Biochemist: The target is a DNA transformation protein from Gammaproteobacteria: MSANQFANSLHDVFSTFGPIHLKRMFGGHGVFSQGKMFALVVSDQLYIKVDAGMKQALEERGYSPFTYVRQGKTIALSYMEAPEEIYDDPDDACDWARQAYAAALAGK

The starting nanobody, numbered sequentially along its chain, is: QLQLVESGGGLVQAGGSMRLSCAASGTSRILIAGWHRQAPGKQRELVAKILGRLTFYDDSVKGRFTISRDNTKNTVYLQMNSLKVEDTAVYYCAASPPGGLTKEYWGQGTQVTVSS

Predicted starting complex, target first:
């Protein structure tokens, strides 16, 4: 599979939300809209920026936060696994992206 | 919990076609499914993956293989056309349910042999 195939598909996934920009970072990609990162991709998995309410809602559905290891410790970022409907319906993807973008603006 | 059983493998002449099936059973639904293959003496490689309406293919099979799924039968398919001798391998179905970095489930594999 080509190295960026999944990340490049996100232009289509978020087509209703609007144009996105992908920047390579930390072994994956940051997903940006209008200069603000609202999602990230690592190991062909999409994570969206969340506020506390979004985090709670996604955890109740069984989704997990993005984590990484730094100096032997597991660090969790305010990003959660993208819910399944993002991949099936561009309108659902748009709704989630708008919430993620708002969360990113609020939490600098 | 998922259990995956592959079927449809066998012997086929180069240029021929074959469809593999991966029947899933258990209490979990499929979020991501894929087909991998392992040729003799080589590492297992991803061939095709399906995630919602999105499909992804290795460059070596693009245009020749098609992954699809039928949610009413809880089954994932790999249609293989224009088969080449180098497609000879054991083909494995793999699938993951929604909800995180959960364990990927694997089938036992089905042999595909392409003769010249």
């Amino acid at each position: 599979m080509s190295a960026n195939q999944f990340a490049n598909s996100l232009h289509d996934v978020f087509s209703t939300f609007g144009p996105i920009h992908l920047k390579r970072m930390f072994g994956g990609h940051g997903v940006f809209s209008q200069g603000k990162m609202f999602a990230l991709v690592v190991s062909d998995q999409l994570y969206i920026k969340v506020d506390a309410g979004m985090k709670q809602a996604l955890e109740e559905r069984g989704y997990s936060p993005f984590t990484y290891v730094r100096q032997g410790k597991t660090i969790a970022l305010s990003y959660m696994e993208a819910p399944e409907e993002i991949y099936d319906d561009p309108d659902d993807a748009c709704d989630w992206a708008r919430q993620a973008y708002a969360a990113a603006l609020a939490g600098k | 919990q998922l259990q995956l059983v592959e079927s449809g493998g066998g012997l086929v002449q180069a240029g021929g076609s074959m469809r593999l099936s991966c029947a899933a059973s258990g209490t979990s639904r499929i979020l991501i499914a894929g087909w991998h293959r392992q040729a003799p003496g080589k590492q297992r490689e991803l061939v095709a993956k399906i995630l919602g309406r999105l499909t992804f293919y290795d460059d070596s099979v693009k245009g020749r293989f098609t992954i699809s799924r039928d949610n009413t039968k809880n089954t994932v398919y790999l249609q293989m056309n224009s088969l080449k001798v180098e497609d000879t391998a054991v083909y494995y179905c793999a699938a993951s349910p929604p909800g995180g970095l959960t364990k990927e489930y694997w089938g036992q594999g089905t042999q595909v042999t392409v003769s010249s």

Structural biologist: All the structures and binding outcomes here are predicted rather than measured.

Biochemist: What happens with Y57I and G100K in the nanobody?

Structural biologist: That design is predicted to bind worse, so the starting sequence remains the incumbent, our best so far. Tyr57 in CDR2 and Gly100 in CDR3 make backbone hydrogen bonds to the target's Gln5 and Glu81, respectively. Both bonds disappear, and new salt bridges from the binder's Arg29 and Arg69 to target Asp88 apparently fail to compensate.

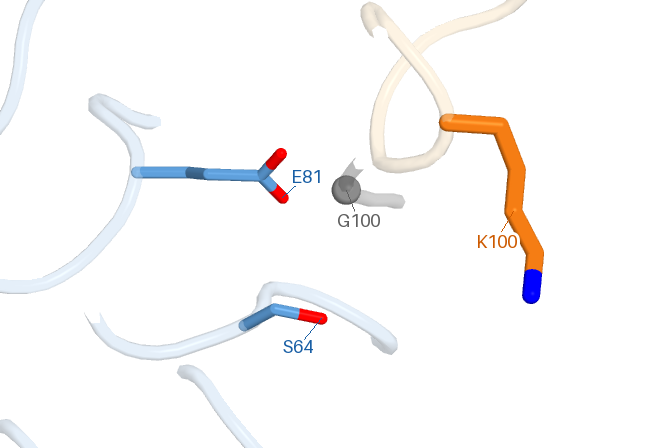
G100K near target Ser64 and Glu81, with the old side chain in gray, the new one in orange and target residues in blue. Only one of the repeated predictions is pictured each time, with dashes for its possible hydrogen bonds; only those that persist from model to model count as bonds in the text.

Biochemist: How about I32V with E104L?

Structural biologist: The pair is predicted to be neutral, and the incumbent stays. Neither position 32 in CDR1 nor position 104 in CDR3 keeps a consistent contact with the target, before or after, which probably explains the tolerance.

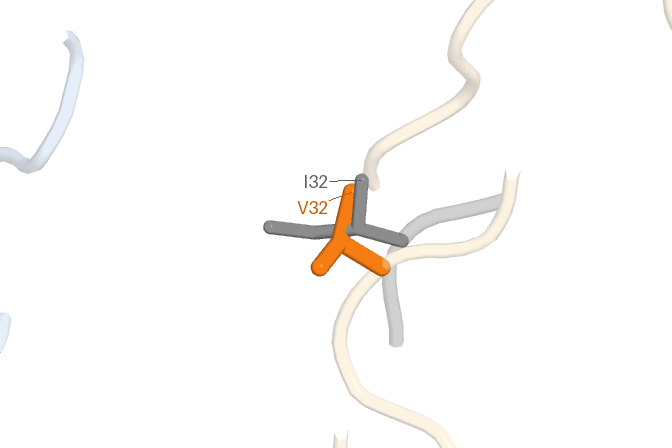
I32V, with no target residue near enough to be drawn.

Biochemist: And F56Y with P98L?

Structural biologist: Predicted binding is weaker. Phe56 in CDR2 nestles against the target's Met1, Gln5, Phe6 and Ser9, while Pro98 in CDR3 rests on target Tyr63. The variant cannot be placed reliably. Tyrosine's added hydroxyl may be awkward to bury, but either mutation could be responsible.

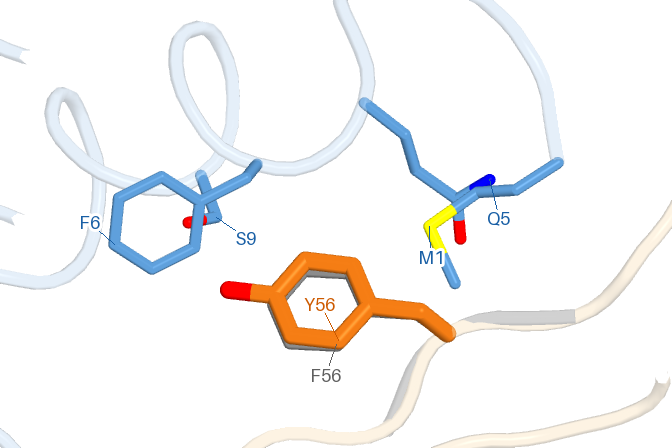
F56Y laid onto the incumbent's pose, beside target Met1, Gln5, Phe6 and Ser9.

Biochemist: What do G52Q and L54I do in CDR2?

Structural biologist: They are predicted to destabilize the complex severely, leaving its arrangement uncertain. In the incumbent, Gly52 grazes the target's Tyr87 and Asp88, and Leu54 leans on target Val13. Glutamine may crowd a turn that needs glycine's flexibility, and isoleucine, which branches closer to the backbone, may fit differently from leucine.

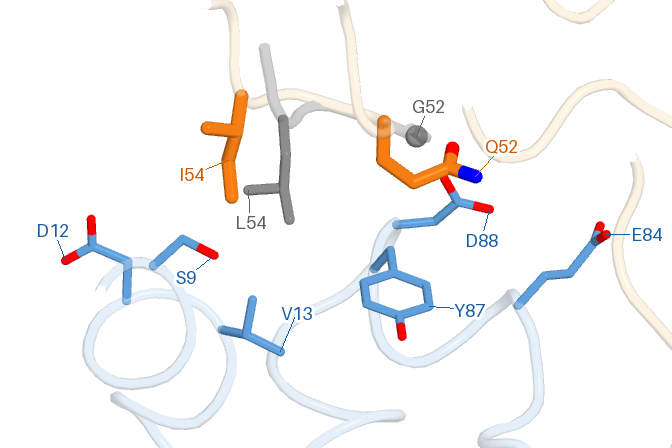
G52Q and L54I near target Val13, Tyr87 and Asp88.

Biochemist: Suppose the mutations are G52L and G100R.

Structural biologist: The design is predicted to bind far worse. Bulky side chains replace the glycine beside target Tyr87 and Asp88 and the glycine bonded to target Glu81. No dependable binding geometry emerges, so crowding or strain in these loops is only an inference.

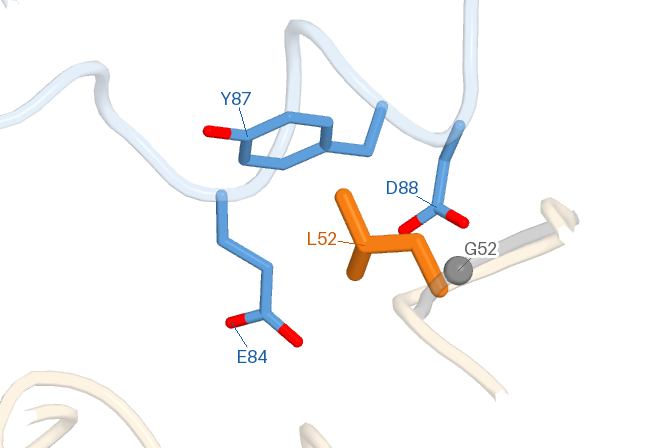
G52L superimposed on the incumbent's pose, near target Glu84, Tyr87 and Asp88.

Biochemist: What about K49P plus G100Y?

Structural biologist: Together they are predicted to be highly deleterious, and the binder's placement becomes unclear. Lys49 in CDR2 lies against the target's Met1 and forms a salt bridge with its Asp44. Proline cannot supply that charge and may distort the backbone, while tyrosine could disturb Gly100's bond to target Glu81.

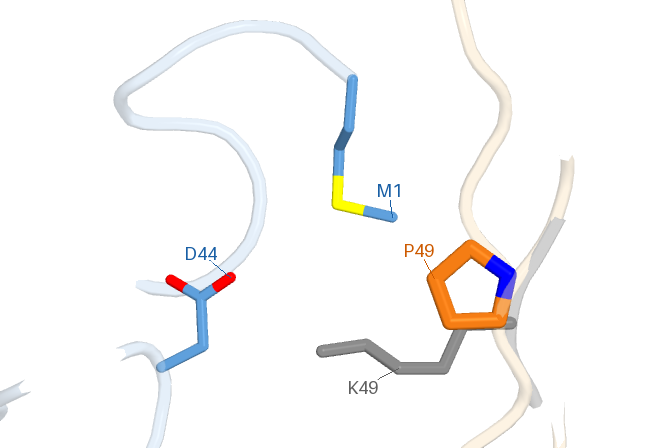
K49P laid onto the incumbent's pose, with target Met1 and Asp44.

Biochemist: How do G52R and G100R fare?

Structural biologist: Predicted binding is much weaker, with no trustworthy pose. Arginine might seem suited to the target's Asp88 and Glu81, which lie beside these glycines. But opposite charges help only if the side chain fits, and here size or lost flexibility may outweigh the attraction.

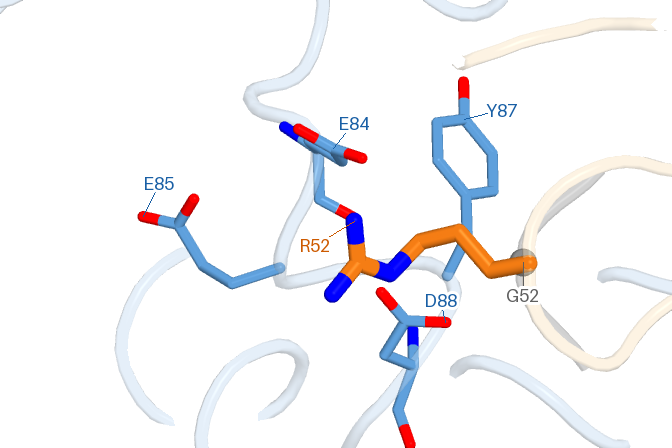
G52R overlaid on the incumbent's pose, near target Glu84, Glu85, Tyr87 and Asp88.

Biochemist: What follows from P98S and G99N in CDR3?

Structural biologist: They are predicted to be harmless but bring no gain, so neither is kept. Ser98 gives up proline's packing against target Tyr63. Gly99 brushes the target's Gly62 to Ser64 stretch, whereas Asn99 lightly touches residues including its Asp44 and Gln45. The contacts do not explain why the lost packing goes unpunished.

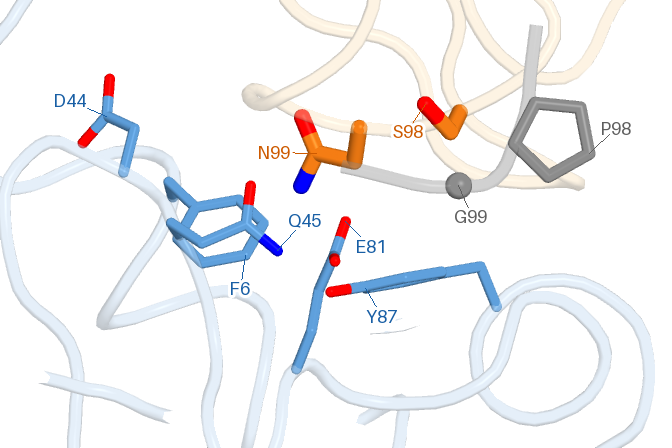
P98S and G99N, with the old binder laid onto the new pose, near target Asp44, Gln45 and Glu81.

Biochemist: And Y57A together with G99L?

Structural biologist: That combination is predicted to be very harmful, and the binder finds no convincing position. Tyr57 bonds to target Gln5 through its backbone, so its ring may matter indirectly, by supporting CDR2. Leucine might also fit poorly beside target Tyr63 and Glu81, although the Asn99 design suggests that glycine is not essential there.

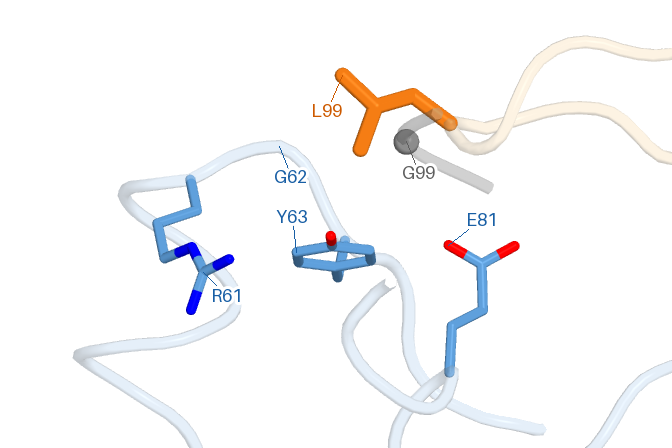
G99L beside target Arg61, Gly62, Tyr63 and Glu81.

Biochemist: What is the effect of F56A and Y57N?

Structural biologist: They are predicted to destabilize the complex. Ala56 still reaches the target's Met1 but loses the ring's packing against its Gln5, Phe6 and Ser9, and Asn57 lacks the backbone bond to target Gln5. Together, those losses plausibly loosen CDR2's hold on the target's first helix.

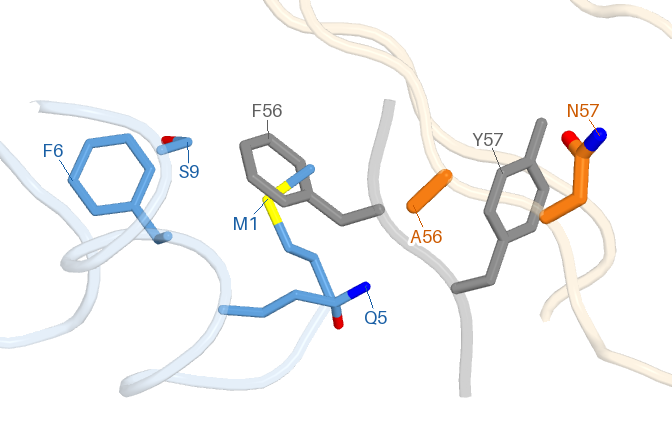
F56A and Y57N facing target Met1, Gln5, Phe6 and Ser9.

Biochemist: How does L51I with L54H compare?

Structural biologist: It is predicted to bind much worse than the incumbent. These CDR2 leucines make hydrophobic contacts, Leu51 with target Tyr87 and Leu54 with target Val13. Altered branching and a more polar ring could spoil that packing, though the modelled complex is too uncertain to show how.

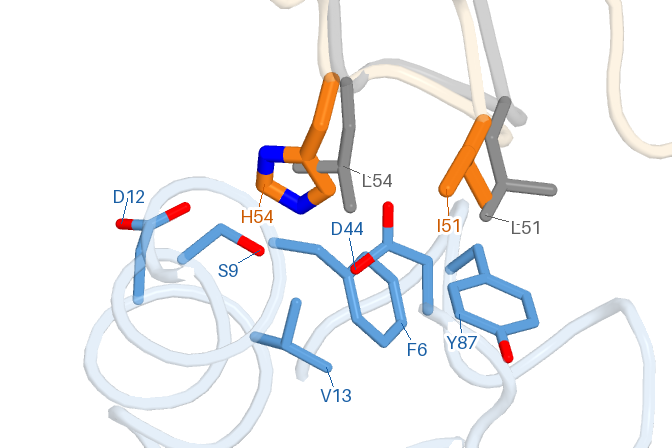
L51I and L54H near target Phe6, Val13 and Tyr87.

Biochemist: What about F56R and G100P?

Structural biologist: These are predicted to be strongly deleterious, and no reliable arrangement remains. Arginine puts a charge where phenylalanine lies against the target's Met1 and Phe6. Proline restricts the backbone and removes its amide hydrogen, which could disrupt the bond to target Glu81.

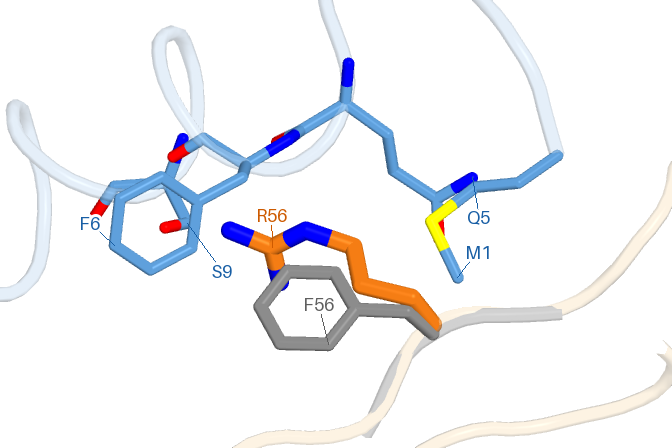
F56R placed on the incumbent's pose, among target Met1, Gln5, Phe6 and Ser9.

Biochemist: What happens with P98R and L101V?

Structural biologist: This design is predicted to bind better and becomes the incumbent. Arg98 trades proline's contact with target Tyr63 for salt bridges to the target's Glu84 and Asp88. The binder's Gly99 gains a backbone bond to that glutamate, while its Arg29 loses a salt bridge there. Val101 drops leucine's faint contacts with target Gln45, Tyr47 and Glu81. Charge pairing is a likely explanation, but the mutations are not tested separately.

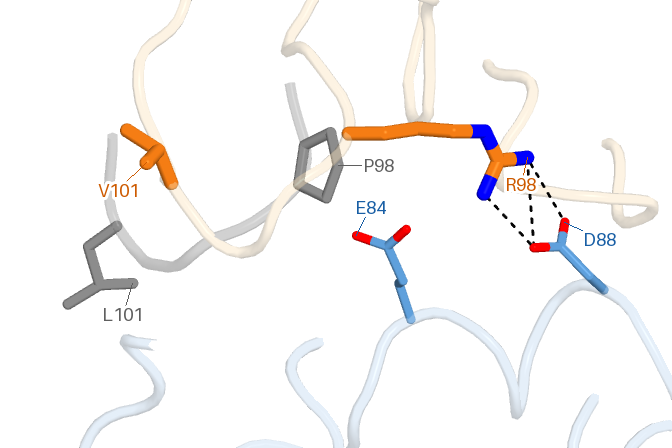
P98R and L101V, with the old binder laid onto the new pose, near target Glu84 and Asp88.

Biochemist: On that background, what do L51I and G100D do?

Structural biologist: Predicted binding is weaker, so both are dropped. Leu51 now sits against target Phe6 and Tyr87, whereas Ile51 keeps only the tyrosine. The pose shifts, and Asp100 makes a backbone bond to target Glu81 in place of glycine's glancing contacts, but the binder's Arg53 loses its bonds to target Asp12 and Tyr87. Reduced packing or an added negative charge near an acidic surface could be responsible.

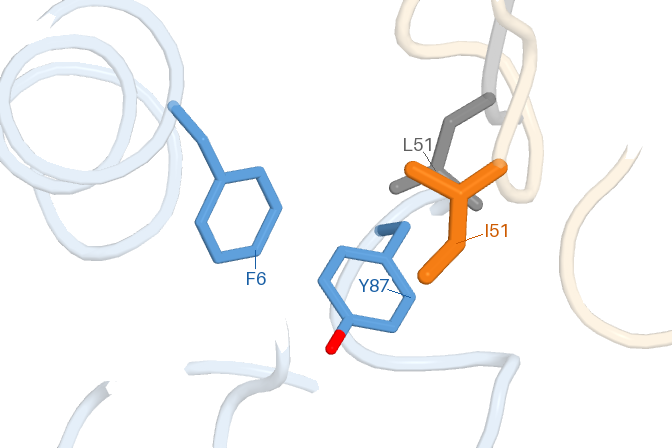
L51I beside target Phe6 and Tyr87.

Biochemist: And L51W with R98N?

Structural biologist: They are predicted to destabilize the complex greatly, with no clear binding mode left. Tryptophan may be too large for leucine's place against the target's Phe6 and Tyr87. Asparagine, short and neutral, cannot reproduce arginine's salt bridges to target Glu84 and Asp88.

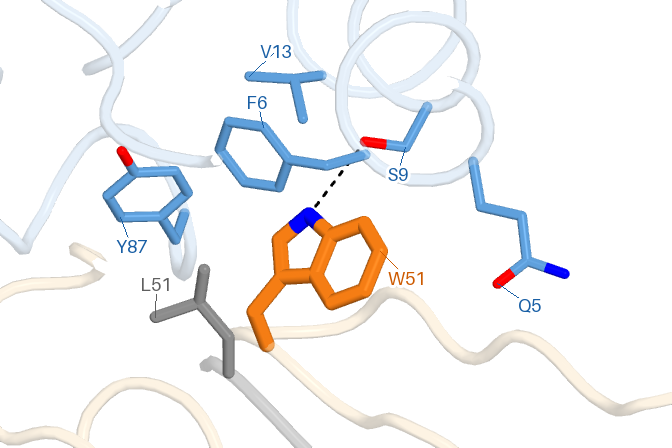
L51W near target Phe6, Ser9, Val13 and Tyr87.

Biochemist: How do L31Y and G100N fare?

Structural biologist: The pair is predicted to be beneficial, and both join the incumbent. In CDR1, Leu31 packs against target Glu84. Tyr31 keeps that contact, extends to the target's Tyr63 and Ala82, and hydrogen bonds to the Ala82 backbone. Asn100 replaces glycine's light touches with a backbone bond to target Glu81.

The pose shifts too: the binder's Arg53 exchanges its bonds to target Asp12 and Tyr87 for a backbone bond to Asp88, and its Arg98 reaches the backbone of target Arg61. A broad ring with a polar tip seems well suited to position 31, though either mutation may supply the gain.

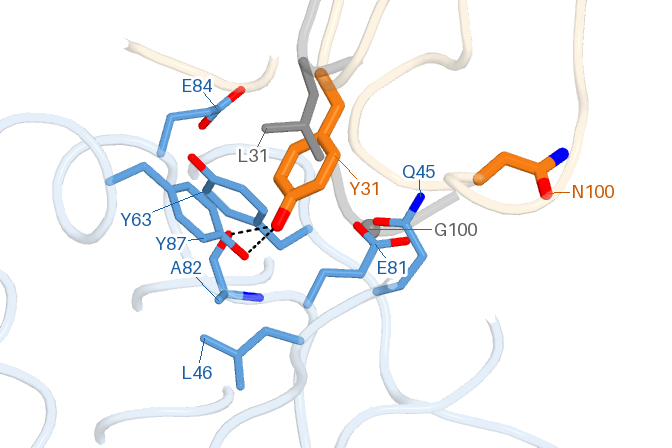
L31Y and G100N, with the old binder laid onto the new pose, near target Tyr63, Glu81, Ala82 and Glu84.

Biochemist: What about Y31R and I32S?

Structural biologist: Predicted binding is far weaker, and the incumbent stands. Arg31 forms a salt bridge with target Glu81 and a hydrogen bond with target Gln45, but abandons tyrosine's contacts. Ser32 loses isoleucine's slight touch on that glutamine. The binder's Asn100 and Val101 also lose their backbone bonds to target Glu81, so arginine may be competing with CDR3 for the same partner.

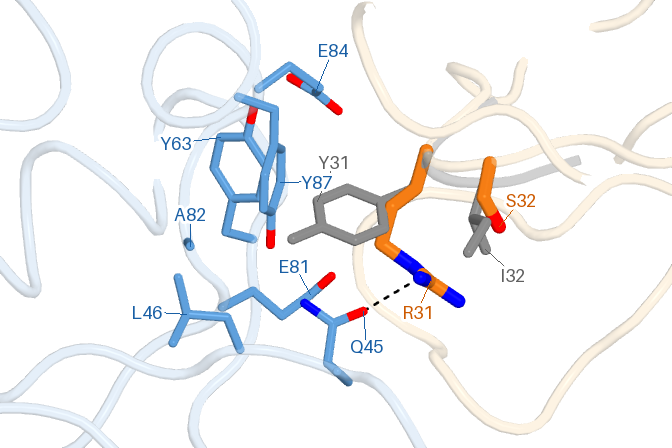
Y31R and I32S near target Gln45, Tyr63, Glu81 and Ala82.

Biochemist: Which design is best overall?

Structural biologist: The one carrying L31Y, P98R, G100N and L101V, which is predicted to bind far better than the start and has a confidently modelled interface. Its sequence is: QLQLVESGGGLVQAGGSMRLSCAASGTSRIYIAGWHRQAPGKQRELVAKILGRLTFYDDSVKGRFTISRDNTKNTVYLQMNSLKVEDTAVYYCAASPRGNVTKEYWGQGTQVTVSS

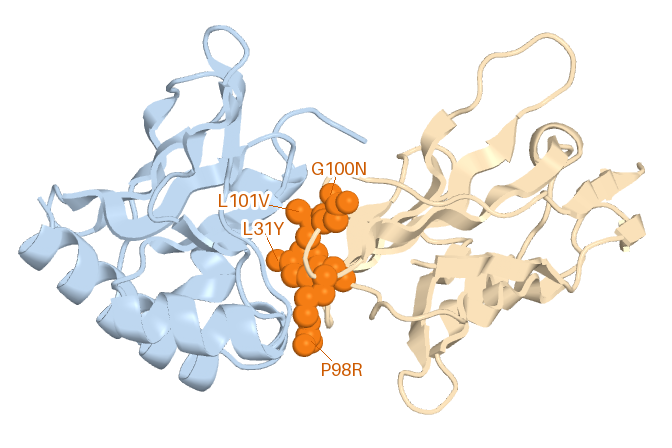
The final complex, with the target in pale blue, the binder in pale orange and side chains that differ from the start as orange spheres.

Biochemist: What does this target want from a binder?

Structural biologist: The predictions favor hydrophobic packing from CDR2, with Phe56 against the target's Met1 and first helix, Leu51 against its Phe6 and Tyr87, and Leu54 also against Tyr87. The binder's Leu46 and Lys49 help cover target Met1, and its Arg53 engages target Asp88.

In CDR1, they favor an aromatic side chain that can hydrogen bond, as Tyr31 does. In CDR3, they favor the long, positive Arg98 beside target Tyr63 and Glu84, followed by Gly99, Asn100 and Val101, modest-sized residues whose backbones all bond to target Glu81.

They disfavor designs that enlarge the binder's Gly52, replace its Phe56 or reshape its CDR2 leucines, as well as those with a charged residue, tyrosine or proline at position 100. Because the mutations come in pairs, these individual preferences are inferences. A new salt bridge is no guarantee of stronger predicted binding when packing and backbone bonds are lost along with it.